Computed effects of paired mutations in a 68-residue minibinder for an ArsR-type helix-turn-helix domain

The target was an HTH arsR-type domain-containing protein from the FCB group of bacteria, and the sequence used may be only one domain of it. Proteins of the ArsR family are typically DNA-binding transcriptional regulators. Every structure and every binding outcome described here was computed; none was measured in an assay.

Target sequence: MRSVEEQCRILKAIGHPYRMEIILGLKKDGCSVTAIQKKLGIPQPTISHHLMVLKNLGILRNRRVGKKICYCVEMEEIKEILKLLAGD

The binding site was formed mainly by two helical stretches near the ends of the target chain. The first ran from Val4 to Gly15 and offered Gln7, Cys8, Leu11 and Ile14. The second ran from Glu77 to Leu85 and combined the acidic residues Glu77 and Glu80 with the hydrophobic residues Ile81, Leu84 and Leu85. Met20 and Leu24 lay on a further helical part of the site, and Met1, Gly87 and Asp88 were in loops. The surface was therefore largely greasy, with a patch of negative charge along one side.

Starting binder: SNESIIEFYKNFAKLMLEDGVIDPKIAIKLAKGIIKKLKKDKKLDKKQKEIIKLAEEVIEKYEKILKS

In the starting model, helix 1 of the binder lay against both stretches through Ile5, Phe8, Asn11, Phe12, Leu15 and Met16. The following loop placed Ile22 and Asp23 near Gly15, and helix 2 contributed Ile26, Lys29, Leu30, Ile34 and Lys37. Each mutant below was compared with the working design, meaning the best design up to that point.

1. The Phe8→Arg/Asp23→Phe variant was predicted to be a far weaker binder than the working design, which was kept. Phe8, in helix 1, had packed against target Gln7, Glu77 and Ile81. Asp23, in the loop, had paired backbone to backbone with Gly15 and touched Pro17. The mutant gave no reliable placement on the target, so its new contacts could not be read. A charged arginine may have suited the neighbourhood of Ile81 poorly, but the two mutations were not separated.

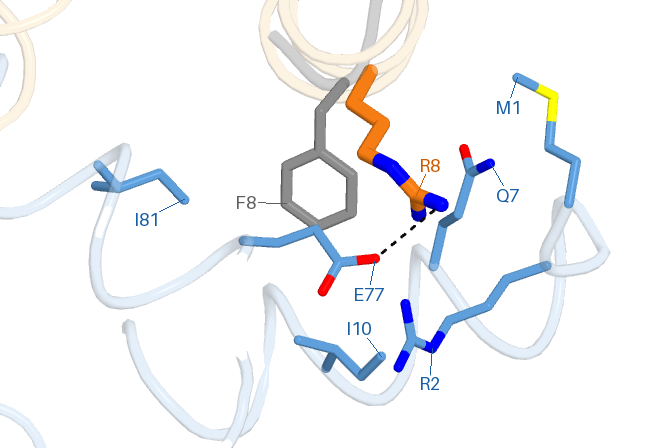
Close-up of Phe8→Arg, with the old side chain in gray, the new one in orange and target residues Gln7, Glu77 and Ile81 among those in blue. These views use one predicted model apiece and draw its polar contacts as dashes; some don't hold up in repeat predictions, and the text doesn't count them.

2. In mutant Ile5→Lys/Ile22→Leu, predicted target binding was enhanced, and both mutations were carried into the working design. Ile5, in helix 1, had packed on target Glu80, Ile81 and Leu84, whereas Lys5 kept only Glu80. In the loop, Leu22 still rested on Leu11 but exchanged Gly15 for Ile14. Elsewhere, binder Glu7 reached Met1 and Tyr9 formed a hydrogen bond to Glu80, while Phe12 gave up Ile10 and Ile14, and Met16 gave up Leu11. The placement of a positive charge beside acidic Glu80 probably helped, although the share owed to Leu22 was unknown.

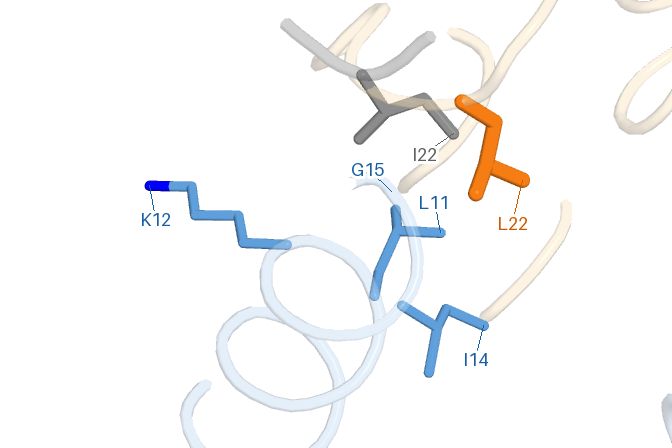
Close-up of Ile22→Leu with target residues Leu11, Lys12, Ile14 and Gly15.

3. Introducing Phe8→Val/Lys29→Val was expected to lower binding to the target severely, and the working design stayed unchanged. Phe8 now packed on target Glu77, Glu80 and Ile81. Lys29, in helix 2, lay against Leu85 and made a hydrogen bond to its backbone. No dependable pose was obtained for the mutant. Valine is much smaller than phenylalanine and cannot replace the hydrogen bond of a lysine side chain, so either substitution could have contributed.

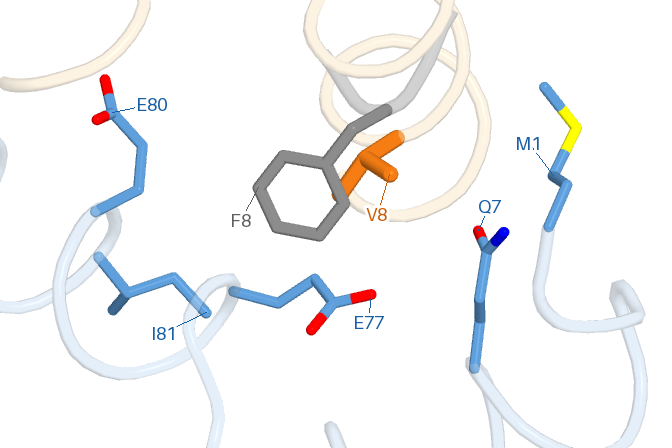
Close-up of Phe8→Val with target residues Met1, Gln7, Glu77, Glu80 and Ile81.

4. The Ile26→Leu/Lys37→Met variant was predicted to be a much weaker binder than the working design and was not adopted. In helix 2, Leu26 kept the contact of Ile26 with target Met20 and added Leu85. Lys37 had formed a salt bridge with Glu80, but Met37 packed on Leu84 instead. Phe8 gained Gln7 and Phe12 gained Ile14, while Tyr9 lost its packing on Glu80, and Leu30 and Ile34 both lost Leu84. The loss of the charge pairing with Glu80 was a likely contributor, since methionine is neutral.

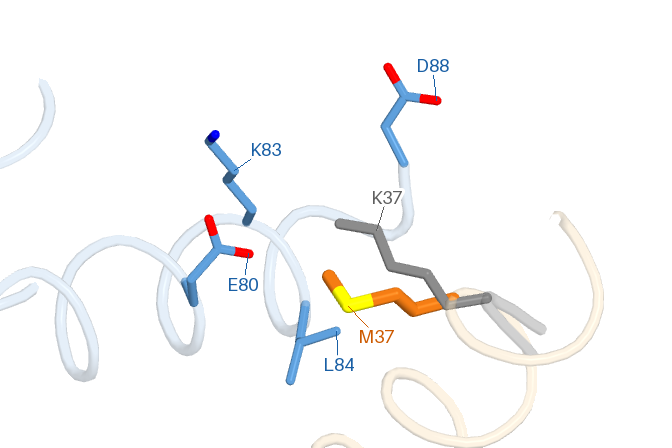
Close-up of Lys37→Met with target residues Glu80, Lys83, Leu84 and Asp88.

5. In mutant Glu18→Lys/Leu22→Ile, predicted target binding was diminished, and the working design was retained. Residue 18, in the loop, had no lasting contact with the target in either form. Ile22 held on to target Leu11 but traded Ile14 for Gly15, and the whole pose shifted. Lys5 gained a salt bridge with Glu80, and Phe8 gained Gln7 and Ile78 but lost Ile81. Glu7 left Met1, and Tyr9 no longer packed on Glu80. Leucine's different branching may have fitted the Leu11 and Ile14 surface better than isoleucine's, though the shift blurred the comparison.

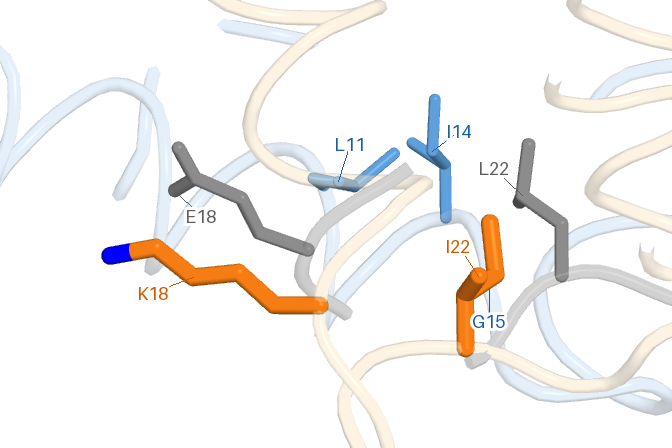
Close-up of Leu22→Ile and Glu18→Lys with target residues Leu11, Ile14 and Gly15.

6. Introducing Val21→Ile/Leu30→Arg was expected to lower binding to the target drastically, so neither mutation was kept. Val21, in the loop, had packed on target Leu11 and Lys12. Leu30, in helix 2, had covered Ile81, Leu84 and Leu85. The mutant could not be placed with confidence. Arginine brought a charge into a cluster of three hydrophobic target residues, which was the more evident liability; the effect of the extra bulk at position 21 remained unresolved.

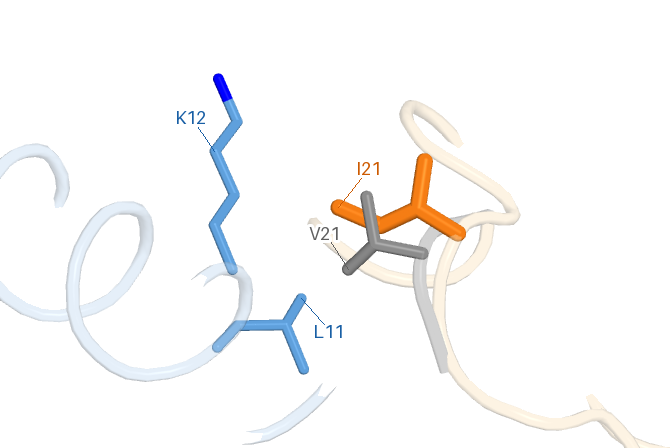
Close-up of Val21→Ile, laid onto the pose of the earlier design, with target residues Leu11 and Lys12.

7. The Asp19→Tyr/Lys37→Ile variant was predicted to be a weaker binder than the working design, which again stood. Asp19, in the loop, had only grazed target Lys12, whereas Tyr19 packed on Cys8. Lys37 once more gave up its salt bridge with Glu80, and Ile37 settled on Leu84. The new contacts evidently did not compensate in the prediction. The result was consistent with a value for positive charge near Glu80, but the tyrosine could also have carried a cost.

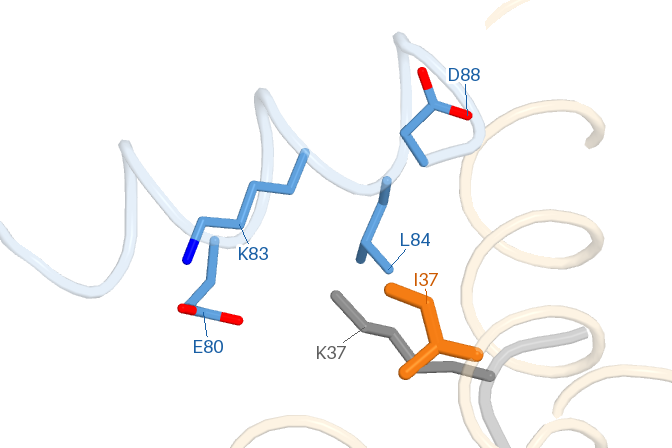
Close-up of Lys37→Ile with target residues Glu80, Lys83, Leu84 and Asp88.

8. In mutant Tyr9→Asn/Lys29→Met, predicted target binding was greatly diminished, and the working design was left as it was. Tyr9, in helix 1, had made a hydrogen bond to target Glu80 and packed on both Glu80 and Leu84. Lys29 had packed on Leu85 and bonded to its backbone. Neither replacement could be assigned trustworthy contacts. Asparagine lacks the aromatic ring that covered Leu84, and methionine lacks the charged group of lysine, so both losses were plausible causes.

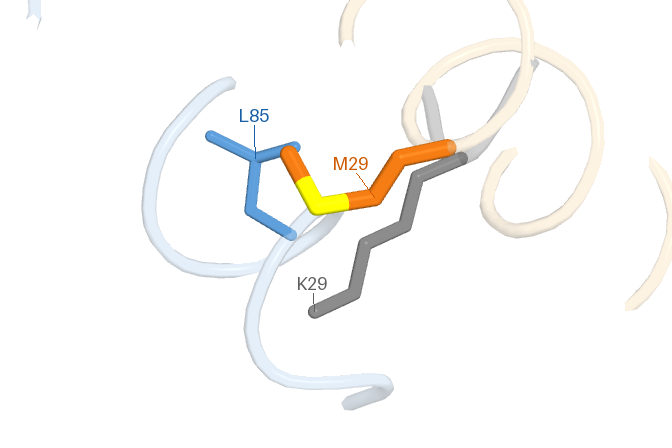
Close-up of Lys29→Met, laid onto the pose of the earlier design, with target residue Leu85.

9. Introducing Phe8→Asp/Leu22→Phe was expected to lower binding to the target very strongly, and the mutant was set aside. Phe8 had packed on target Glu77, Glu80 and Ile81, and Leu22 on Leu11 and Ile14. The modelled complex was too uncertain to show what replaced them. Aspartate would have brought a negative charge towards two glutamates, a probable source of repulsion. The larger ring at position 22 could not be judged separately.

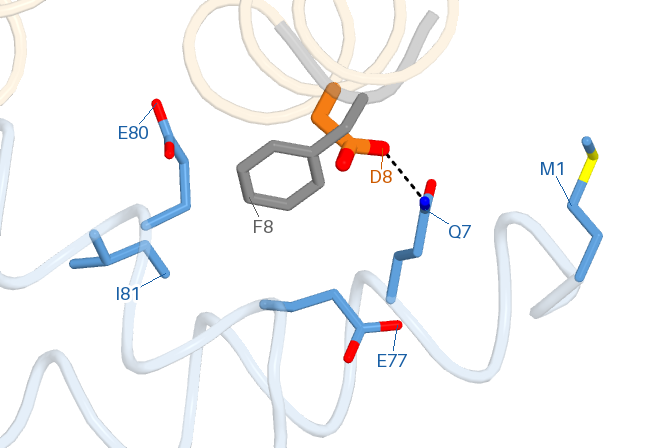
Close-up of Phe8→Asp with target residues Met1, Gln7, Glu77, Glu80 and Ile81.

10. The Tyr9→Asn/Asn11→His variant was predicted to be a far weaker binder than the working design, which remained in place. Tyr9 had supplied the hydrogen bond to target Glu80 and the packing on Glu80 and Leu84. Asn11, also in helix 1, had only light contact with Val4 and Gln7. The prediction settled on no reliable arrangement. The loss of the tyrosine ring was again a reasonable explanation, because Asn11 had contributed little at this stage, but the histidine was not tested alone.

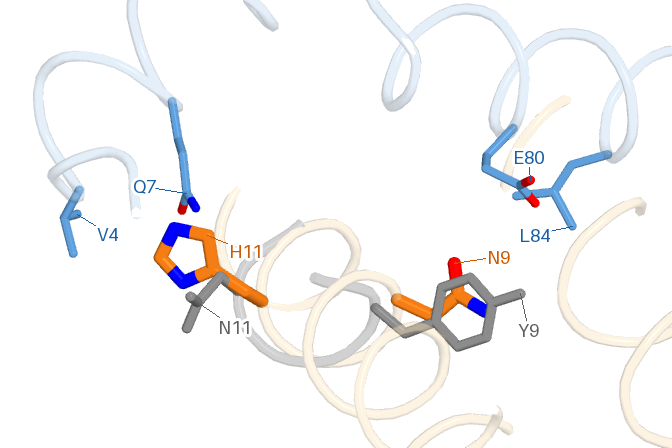
Close-up of Asn11→His and Tyr9→Asn with target residues Val4, Gln7, Glu80 and Leu84.

11. In mutant Glu7→Leu/Ile34→Pro, predicted target binding was heavily diminished, and the working design did not change. Glu7, in helix 1, had packed on target Met1, and Ile34, in helix 2, on Leu84. The model offered no firm position for either new residue. Proline is poorly tolerated within helices, so a disturbed helix 2 was the likelier problem, although the contacts themselves could not confirm it.

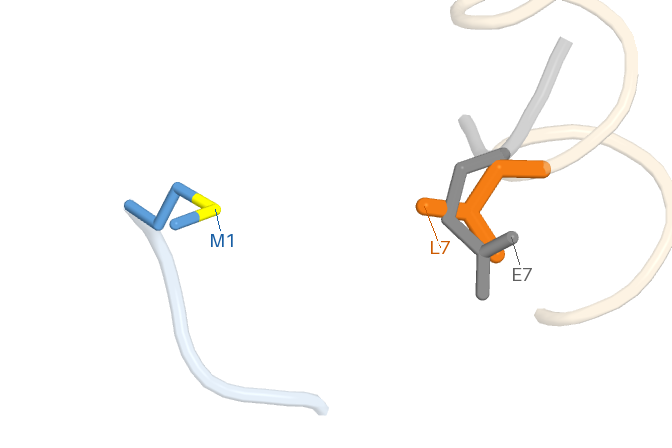
Close-up of Glu7→Leu with target residue Met1.

12. Introducing Tyr9→Leu/Ile34→Glu was expected to lower binding to the target by a large margin, and it was not carried forward. Tyr9 had both bonded to and packed on target Glu80, besides touching Leu84, which was also the partner of Ile34. The mutant yielded no settled pose. Leucine cannot form a side-chain hydrogen bond, and glutamate placed a charge where Ile34 had met a hydrophobic residue; either change could have been harmful.

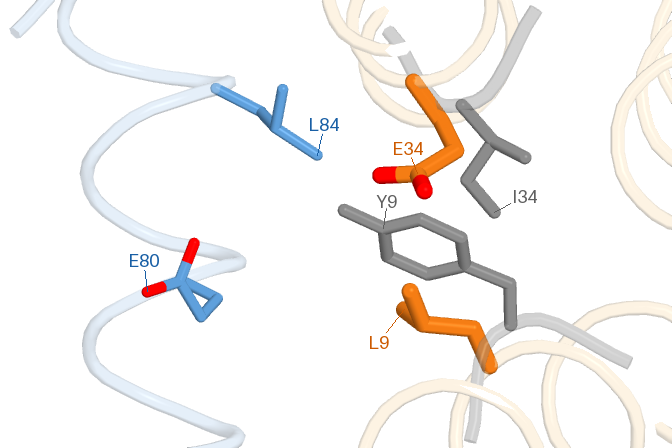
Close-up of Tyr9→Leu and Ile34→Glu with target residues Glu80 and Leu84.

13. The Tyr9→Glu/Leu30→Asn variant was predicted to be a far weaker binder than the working design, which was preserved. Tyr9 had engaged target Glu80 and Leu84, and Leu30 had packed on Ile81, Leu84 and Leu85. The position of the mutant on the target was left undetermined. Glutamate would have set like charge against Glu80, while asparagine is polar and smaller than the leucine it replaced, so both mutations were suspect.

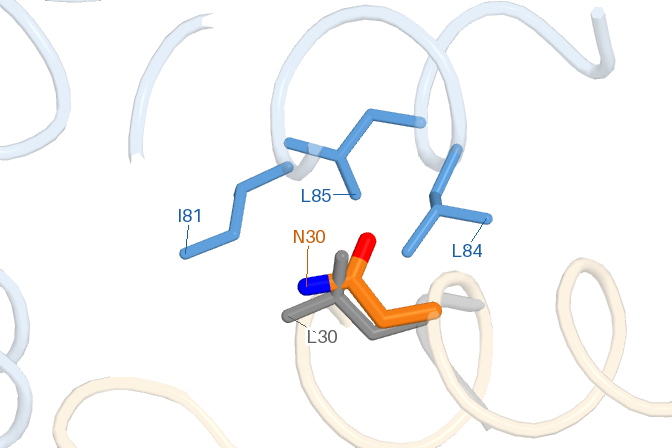
Close-up of Leu30→Asn, laid onto the pose of the earlier design, with target residues Ile81, Leu84 and Leu85.

14. In mutant Ser4→Trp/Ile34→Leu, predicted target binding was diminished, and the working design was kept. Ser4, near the start of helix 1, had just brushed target Met1; Trp4 extended this to Glu77 and Glu80, but still only lightly. Leu34 stayed on Leu84, as Ile34 had. Lys5 gained a salt bridge with Glu80, whereas Tyr9 lost its packing on Glu80 and Leu84, and Leu22 lost Ile14. The weakened packing of Tyr9 may have outweighed the gains.

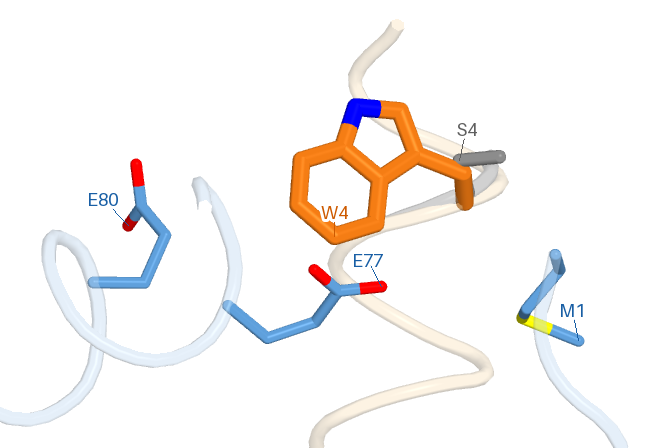
Close-up of Ser4→Trp with target residues Met1, Glu77 and Glu80.

15. Introducing Phe8→Leu/Asp23→Pro was expected to raise binding to the target, and both mutations entered the working design. Leu8 kept target Glu77 and Glu80, and took up Gln7 in place of Ile81. Asp23 had lost its steady contacts by this stage, whereas Pro23 packed on Gly15. Lys5 also formed a salt bridge with Glu80. Proline restricts the backbone and may have steadied the loop, but the benefit could not be divided between the two positions.

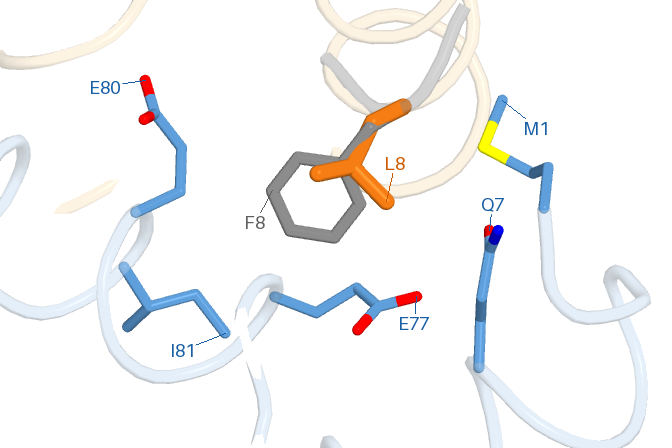
Close-up of Phe8→Leu with target residues Met1, Gln7, Glu77, Glu80 and Ile81.

16. The Glu7→Ile/Phe12→Val variant was predicted to be no different from the working design in binding, and it was not carried forward. Ile7 packed on target Met1 just as Glu7 had. In helix 1, Phe12 had packed on Leu11 and Ile81, and the smaller Val12 retained only Leu11. The contacts did not explain why this loss went without a visible penalty; a small gain at position 7 could have hidden it.

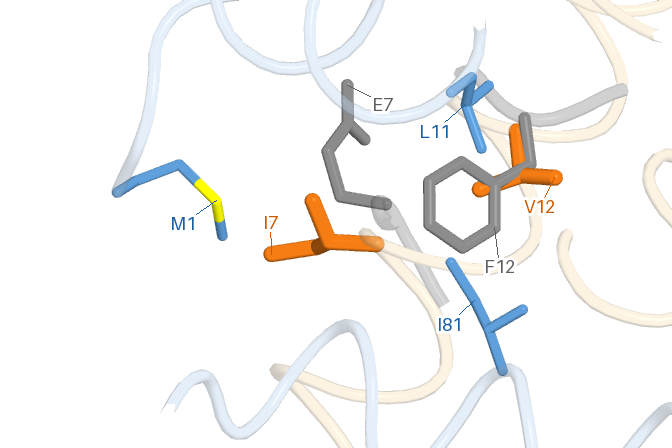
Close-up of Phe12→Val and Glu7→Ile with target residues Met1, Leu11 and Ile81.

17. In mutant Met16→Leu/Ile26→Trp, predicted target binding was enhanced, and both mutations were adopted. Residue 16, in helix 1, had no steady contact with the target before or after the change. Ile26, in helix 2, had packed on target Met20 alone, whereas Trp26 covered Met20, Leu24 and Leu85. The large aromatic side chain probably accounted for much of the gain by burying more hydrophobic surface, although an indirect effect of Leu16 was not excluded.

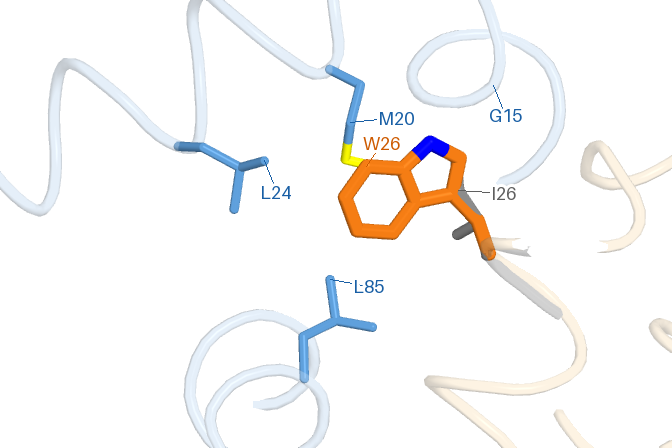
Close-up of Ile26→Trp with target residues Gly15, Met20, Leu24 and Leu85.

This last mutant was the best design overall, and it was predicted to bind far better than the starting binder. It differed from the start by Ile5→Lys, Phe8→Leu, Met16→Leu, Ile22→Leu, Asp23→Pro and Ile26→Trp.

Final design: SNESKIELYKNFAKLLLEDGVLPPKWAIKLAKGIIKKLKKDKKLDKKQKEIIKLAEEVIEKYEKILKS

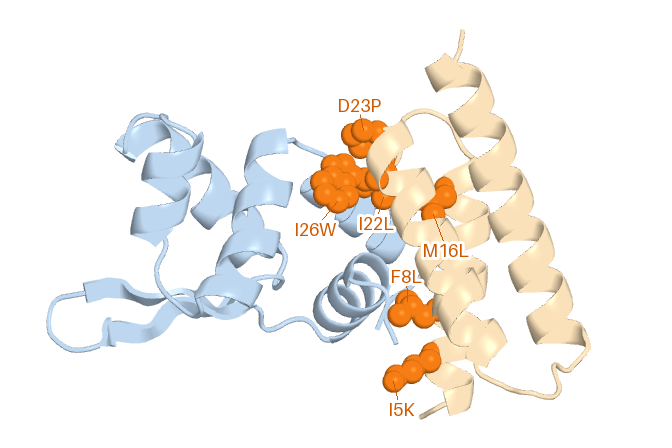
The whole final complex, with the target in pale blue, the binder in pale orange and the side chains that differ from the start as orange spheres.

Taken together, the predictions favoured a binder that matched the two characters of this target: a greasy surface and an acidic edge. At the edge, Lys5 and Tyr9 both engaged target Glu80. Tyr9 had the most consistent support, since asparagine, leucine and glutamate all appeared there only in much weaker mutants, with varied partners. Lys37 was also best left as lysine, although its salt bridge was absent from the final model, where it packed on Leu84.

On the greasy surface, the predictions favoured leucine at positions 22 and 30, isoleucine at 34 and tryptophan at 26, facing Leu11, Ile14, Met20, Leu24, Ile81, Leu84 and Leu85. Position 8 accepted phenylalanine or leucine, whereas arginine, valine and aspartate occurred only in failed mutants. Lys29 was worth keeping beside Leu85, and Pro23 suited the loop near Gly15. Positions 7 and 12 appeared more tolerant, at least when changed together to isoleucine and valine.

The changes to avoid were negative charge facing Glu77 and Glu80, polar or charged residues against Ile81, Leu84 and Leu85, and proline within helix 2. Because the mutations were always made in pairs, these remained likely rules rather than isolated effects.